The target was the bacterial Small redox-active disulfide protein 2: MKTIKVLGPGCPKCKTMFHNVEEAVKQLGIDAEITKVEDIEEMMKYNVLTTPVLVIDEQIKIKGRIAQIDEIKDLLK

The starting design was a three-helix minibinder of 69 residues: RNNHRRIYRRYERKFPRLYRKLVRRFGLTPREAAELLENFFEDFVEEAEENGRSEEDAVDRFLDYFRRL

Folding the sequences together gives this model.
Amino acid sequence: MKTIKVLGPGCPKCKTMFHNVEEAVKQLGIDAEITKVEDIEEMMKYNVLTTPVLVIDEQIKIKGRIAQIDEIKDLLK
Amino acid sequence: RNNHRRIYRRYERKFPRLYRKLVRRFGLTPREAAELLENFFEDFVEEAEENGRSEEDAVDRFLDYFRRL
Repeated sequence: MKTIKVLGPGCPKCKTMFHNVEEAVKQLGIDAEITKVEDIEEMMKYNVLTTPVLVIDEQIKIKGRIAQIDEIKDLLK
Repeated sequence: RNNHRRIYRRYERKFPRLYRKLVRRFGLTPREAAELLENFFEDFVEEAEENGRSEEDAVDRFLDYFRRL
């Protein structure tokens, strides 16, 4: 099972990233736990200065931009 | 559009306590704290613009987000 986190304060970019993650997981048909991390103290555990951030299995994959669905699918393979 | 940086500059003098909290709480350099605040402020302004809300509302929501620090 993959663990996927989207870090950000809930801005429009963060909402779009989250939607793209949900769609990528659906298209791959994989078992994944998808979580929003909106609290600044929790986000700072990853030492990030920009959002949105995509974290897969505790590894930062994307910082400061929206990842497209196909890109996320590639990252999950 | 790209005037979010100018909007940030207009209000940044109201954030000196927040800068200090970020440096102290998270061990950020002053430059890193400024980068974080500018980036997050831009997110709140963008949200306000998309919802037809004022810059003042964006500032209030931005400060509220950090209130618990």

The site combined a hydrophobic patch (target Pro9, Ile40, Met43, Met44 and Leu49), an acidic edge (target Glu38, Asp39 and Glu41) and the surface around target Cys11, Pro12 and Thr51. The binder laid its second helix across it, supported by the other two. All structures and binding effects described here were computed, not measured. Every mutation was made in the binder, on the best design so far.

## Variant 1

Alanine was put in place of Glu12, serine of Thr29 and histidine of Asp43. Only Asp43 had engaged the target, touching Cys11 and hydrogen-bonding to Thr51. Predicted binding was essentially unchanged, and the starting design was retained. Histidine kept both interactions and reached target Lys13 and the Thr51 backbone, without evident benefit.

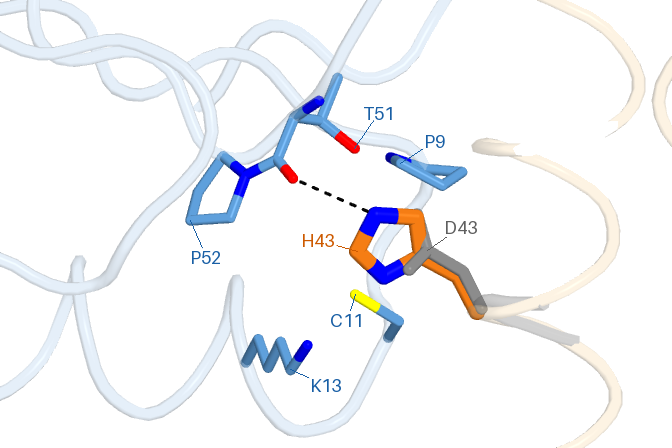
Histidine (orange) in place of Asp43 (gray), with target Cys11, Lys13 and Thr51 in blue. In every panel, a dashed line is a polar contact in that particular model; the description keeps to bonds found in a majority of the models.

## Variant 2

Phenylalanine replaced Glu32, valine Tyr65 and arginine Leu69. Glu32 had touched target Leu49, and Leu69 target Ile40 and Glu41. Tyr65 had rested against target Pro9 and Ile40 while hydrogen-bonding to the backbone of target Glu38 and Ile40. The calculation strongly disfavored the variant. No reliable binding geometry emerged, possibly because valine could supply neither tyrosine's reach nor its hydroxyl.

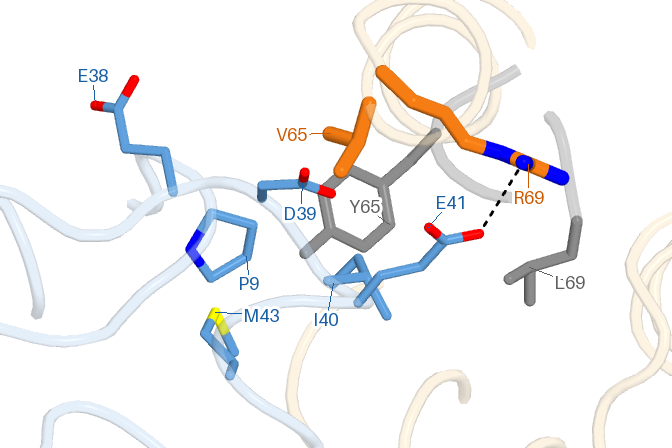
Valine and arginine in place of Tyr65 and Leu69, with target Pro9, Glu38, Ile40 and Glu41.

## Variant 3

Isoleucine and valine took the places of Glu32 and Glu35, both against target Leu49, and tyrosine that of Glu46, which grazed target Lys13. Predicted binding was reduced. Tyr46 met target Pro12 and Ile32 stayed on target Leu49, but binder Val35 and Leu28 lost contact with that leucine, suggesting poorer coverage of it.

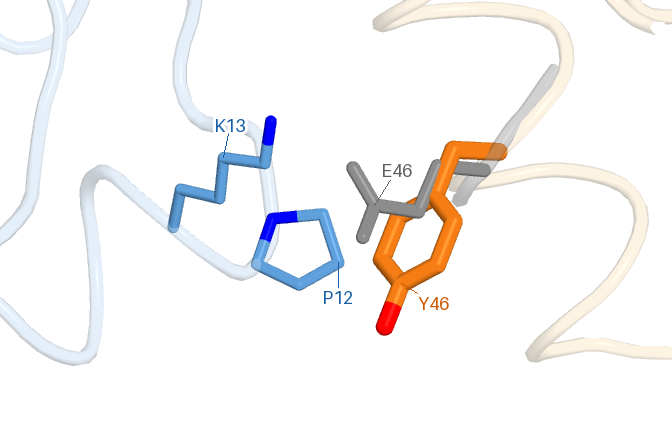
Tyrosine in place of Glu46, with target Pro12 and Lys13.

## Variant 4

The sole mutation was glycine in place of Asp43, the partner of target Cys11 and Thr51. Predicted binding improved, and this became the best design so far. Glycine only brushed target Cys11 and Pro12, while binder Glu46 gained contact with that proline. Accommodating a charged side chain here may have cost more than its hydrogen bond returned.

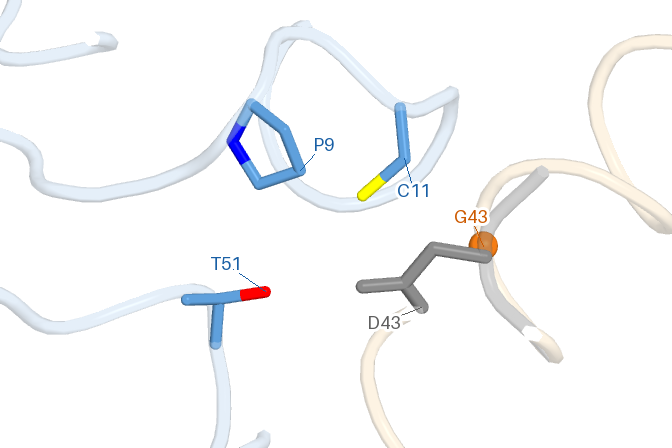
Glycine in place of Asp43, with target Pro9, Cys11 and Thr51.

## Variant 5

Leucine replaced the noncontacting Ile7, glutamine replaced Glu32 beside target Leu49, and histidine replaced Gly43 near target Cys11 and Pro12. The mutations were predicted to destabilize the complex. His43 hydrogen-bonded to target Thr51, but binder Glu46 left target Pro12, as though the added bulk held the helix away.

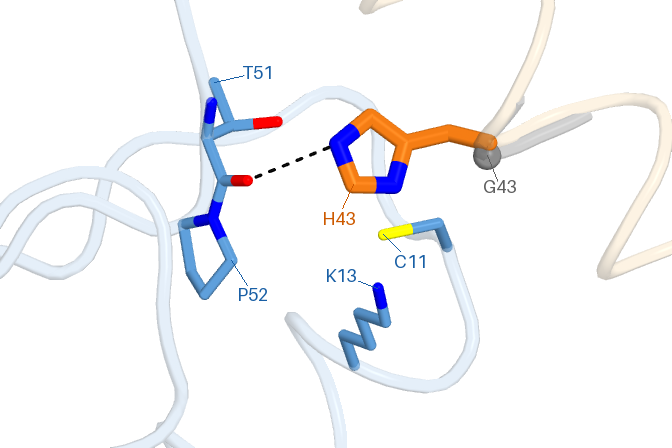
Histidine in place of Gly43, with target Cys11 and Thr51.

## Variant 6

This variant carried glutamine in place of the noncontacting Arg1, valine in place of Glu32 beside target Leu49, and methionine in place of Tyr65, which bonded to the target backbone. Predicted binding fell sharply. Methionine still touched target Pro9 and Ile40 but lacked the hydrogen bonds, and binder Phe26, Glu35 and Asn39 also lost contacts. Tyrosine may have helped position the whole interface.

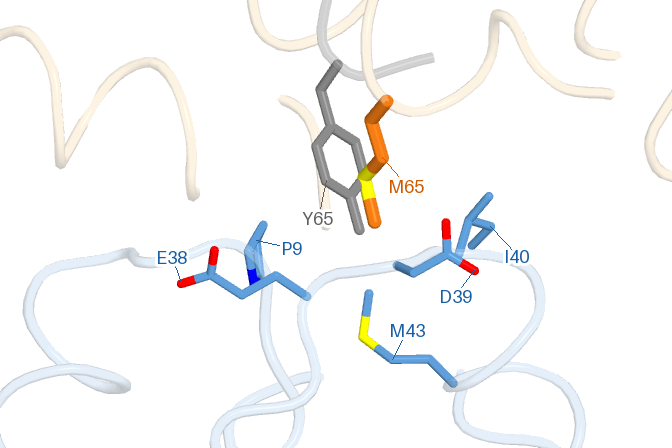
Methionine in place of Tyr65, with target Pro9, Glu38 and Ile40.

## Variant 7

Histidine replaced Arg25, leucine Asn39 and threonine Leu69. Arg25 had formed a salt bridge with target Glu41, Asn39 had hydrogen-bonded to the target Leu49 backbone, and Leu69 had touched target Ile40. The combination was heavily disfavored by the calculation. The salt bridge became a hydrogen bond, Leu39 touched target Thr50 without the backbone bond, and Thr69 shifted to target Glu41. Any of these changes could have contributed.

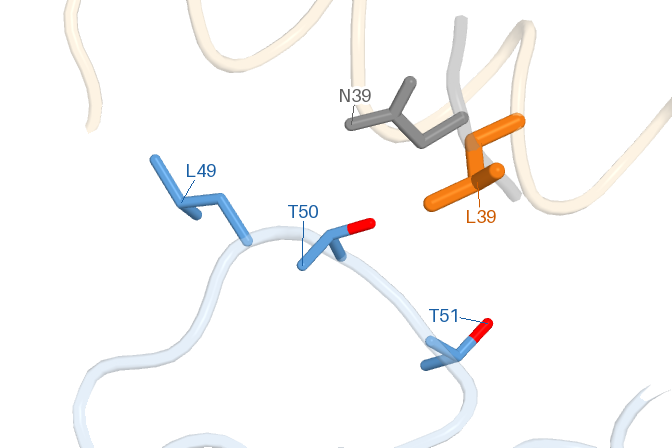
Leucine in place of Asn39, with target Leu49 and Thr50.

## Variant 8

Arginine stood in place of the noncontacting Lys14, glutamine of Glu32 beside target Leu49, and aspartate of Gly43 near target Cys11. Predicted binding was reduced. Aspartate recovered its hydrogen bond to target Thr51, while binder Glu46 again lost target Pro12, consistent with a preference for no side chain at position 43.

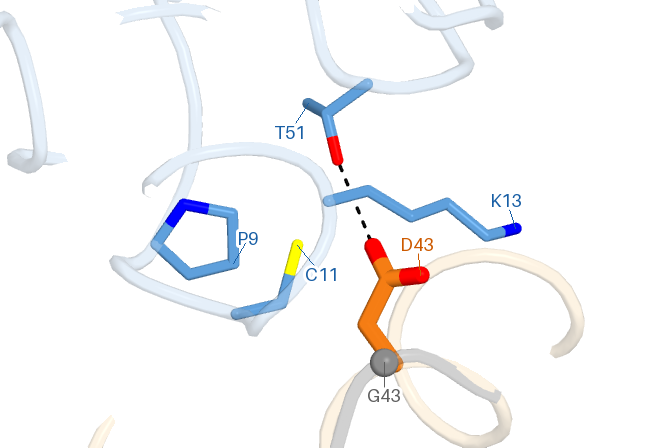
Aspartate in place of Gly43, with target Cys11 and Thr51.

## Variant 9

Phenylalanine replaced Asn39, isoleucine Gly43 and lysine Arg68, whose respective target partners had included the Leu49 backbone, Cys11 and Asp39. Substantial destabilization was predicted. Lysine preserved the salt bridge to target Asp39, but Phe39 lay on target Thr50 and Thr51 with no backbone bond. Ile43 met target Pro9 as binder Phe44 lost it, suggesting crowding.

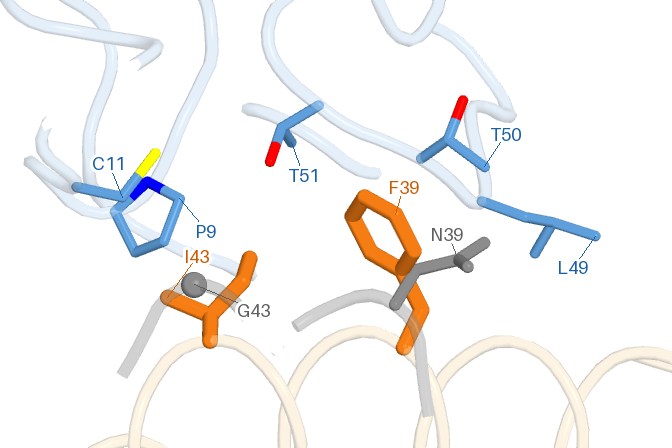
Phenylalanine and isoleucine in place of Asn39 and Gly43, with target Pro9, Leu49, Thr50 and Thr51.

## Variant 10

Histidine was put in place of Glu35, phenylalanine of Tyr65 and glutamine of Arg68. On the target, these had respectively engaged Leu49, the Glu38 and Ile40 backbone, and Asp39. The calculation disfavored the variant. Phe65 contacted target Pro9, Ile40 and Met43 without hydrogen bonds, while His35 and Gln68 scarcely reached the target. The ring apparently could not offset the combined losses.

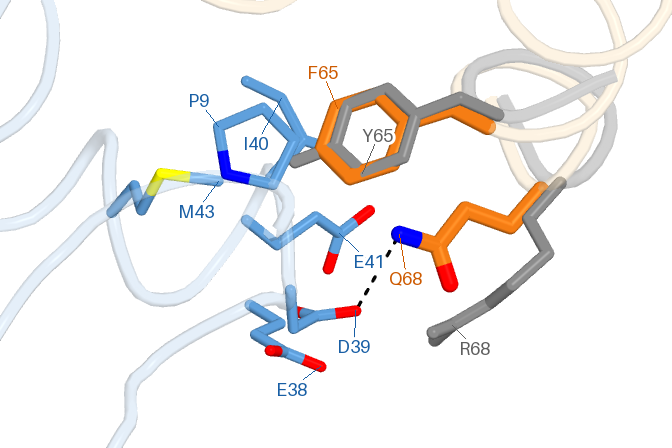
Phenylalanine and glutamine in place of Tyr65 and Arg68, with target Pro9, Asp39, Ile40 and Met43.

## Variant 11

Methionine replaced Glu46, phenylalanine Glu47 and leucine Phe66. Both glutamates had touched target Pro12, Glu46 also pairing with target Lys13, and Phe66 had met target Ile40. Predicted binding was greatly reduced. The binder could not be placed with confidence, so the loss of acidic groups near target lysines was only a possible cause.

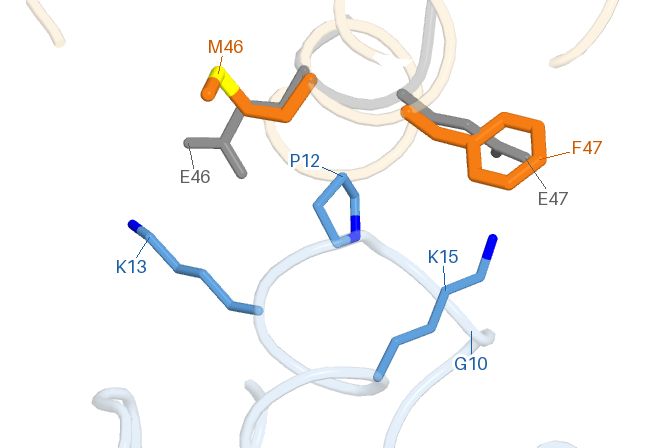
Methionine and phenylalanine in place of Glu46 and Glu47, overlaid on the earlier design's pose, with target Pro12, Lys13 and Lys15.

## Variant 12

Glutamate and tyrosine replaced the noncontacting Arg1 and Asn3, and aspartate replaced Glu47, which lay against target Pro12. The variant was favored by the calculation, and all three mutations were carried forward. Asp47 kept the proline contact and added a salt bridge to target Lys15. Its shorter side chain probably positioned the charge better, although its effect was not isolated.

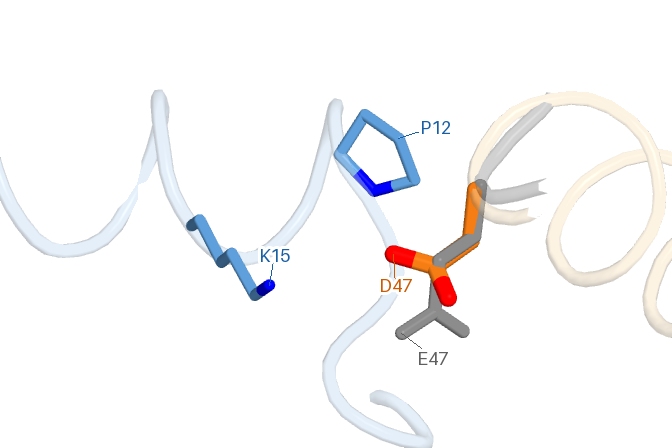
Aspartate in place of Glu47, with target Pro12 and Lys15.

## Variant 13

Valine took the place of Leu22, glutamine of Glu32 and histidine of Arg68. By this stage only Glu32, of the three, had a steady partner, target Leu49. The mutations were predicted to stabilize the complex and were all retained. Gln32 stayed on that leucine, His68 grazed target Glu41, and binder Leu36 lost target Met44. These contacts did not explain the gain.

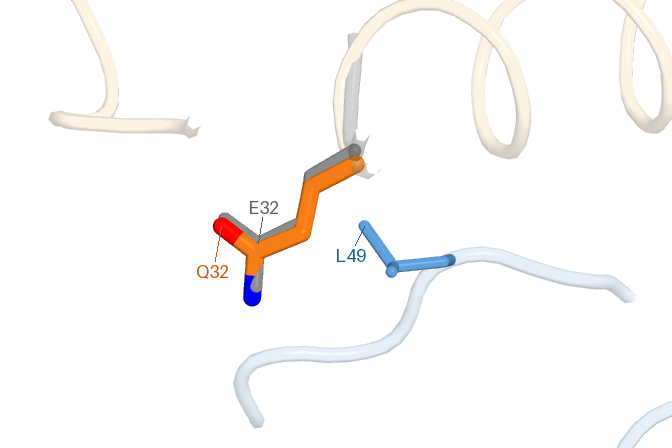
Glutamine in place of Glu32, with target Leu49.

## Variant 14

Alanine and arginine replaced the noncontacting Pro16 and Asp64, with histidine in place of Gly43 near target Cys11 and Pro12. Predicted binding dropped markedly. His43 lay against target Pro9 and Cys11, and a salt bridge from binder Glu42 to target Lys13 disappeared. Crowding was again plausible, though the other mutations might have affected the fold.

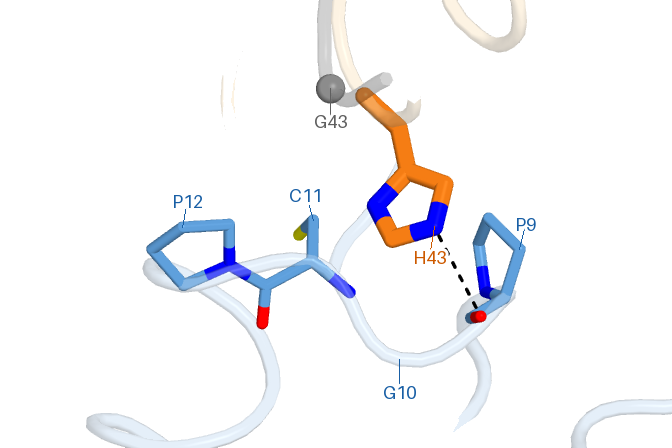
Histidine in place of Gly43, with target Pro9, Cys11 and Pro12.

## Variant 15

Lysine alone was introduced, in place of Phe40, which sat among target Pro9, Ile40, Met43, Thr50 and Thr51. The calculation strongly disfavored it and yielded no dependable arrangement of the complex. This largely nonpolar pocket probably needed the ring's bulk and offered nothing to compensate for a buried charge.

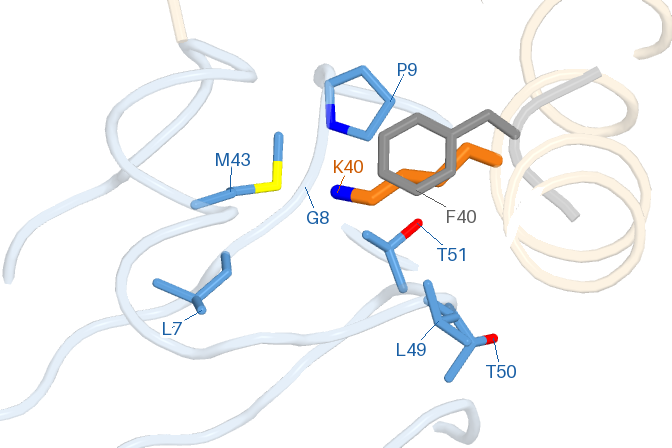
Lysine in place of Phe40, overlaid on the earlier design's pose, with target Pro9, Met43, Thr50 and Thr51.

## Variant 16

Leucine replaced Phe26, glutamine Glu35 and phenylalanine Leu36. Phe26 had covered target Ile40, Glu41 and Met44, and the other two had touched target Leu49. Predicted binding was much reduced. Phe36 reached target Ile40 and Met44 as well, but Leu26 kept only that methionine, Gln35 disengaged, and binder Tyr65 lost its bond to the target Ile40 backbone. Relocating the aromatic ring may have disturbed the fit.

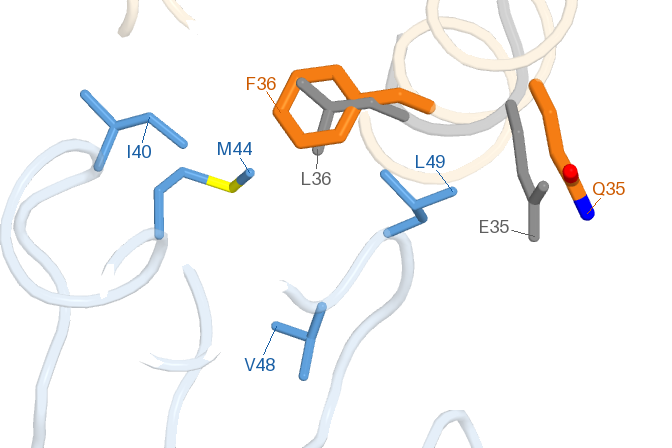
Phenylalanine and glutamine in place of Leu36 and Glu35, with target Ile40, Met44 and Leu49.

## Variant 17

Aspartate was put in place of Gly43, near target Cys11, glutamate in place of Asp47, paired with target Lys15, and valine in place of the noncontacting Glu55. The complex was predicted to be far less stable. The hydrogen bond to target Thr51 returned, but salt bridges were lost from binder positions 47 and 42, to target Lys15 and Lys13 respectively, plausibly outweighing it.

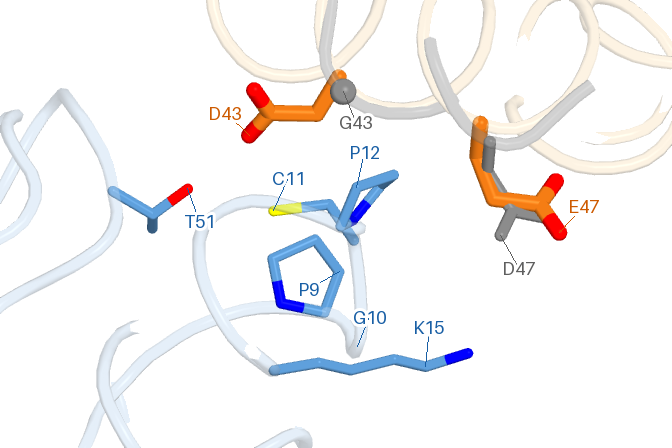
Aspartate and glutamate in place of Gly43 and Asp47, with target Cys11, Pro12, Lys15 and Thr51.

## The resulting design

The best design overall was variant 13: ENYHRRIYRRYERKFPRLYRKVVRRFGLTPRQAAELLENFFEGFVEDAEENGRSEEDAVDRFLDYFRHL

It differed from the start in carrying Glu1, Tyr3, Val22, Gln32, Gly43, Asp47 and His68, and its predicted binding was greatly improved.

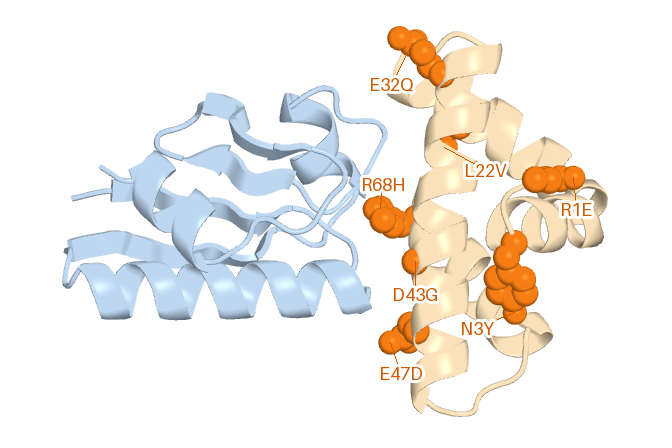
The final complex, with the target pale blue, the binder pale orange and side chains changed from the start as orange spheres.

The predictions favored a binder with an aromatic center: Phe40 in the pocket by target Pro9 and Met43, and Phe26 over target Ile40 and Met44, supported by binder Leu36, Phe44 and Phe66. They also favored side chains able to hydrogen-bond to the target backbone, namely binder Asn39 and Tyr65. Of these positions, only 40 was tested alone.

At the rim, the favored design matched charges, with binder Arg25 opposite target Glu41, binder Glu42 and Glu46 opposite target Lys13, and binder Asp47 opposite target Lys15. Beside target Cys11, glycine was preferred at binder position 43, even over residues that made more contacts. The calculation argued against restoring a side chain there or putting lysine at position 40 and, less directly, against giving up the backbone hydrogen bonds or the acidic residues facing the target's lysines.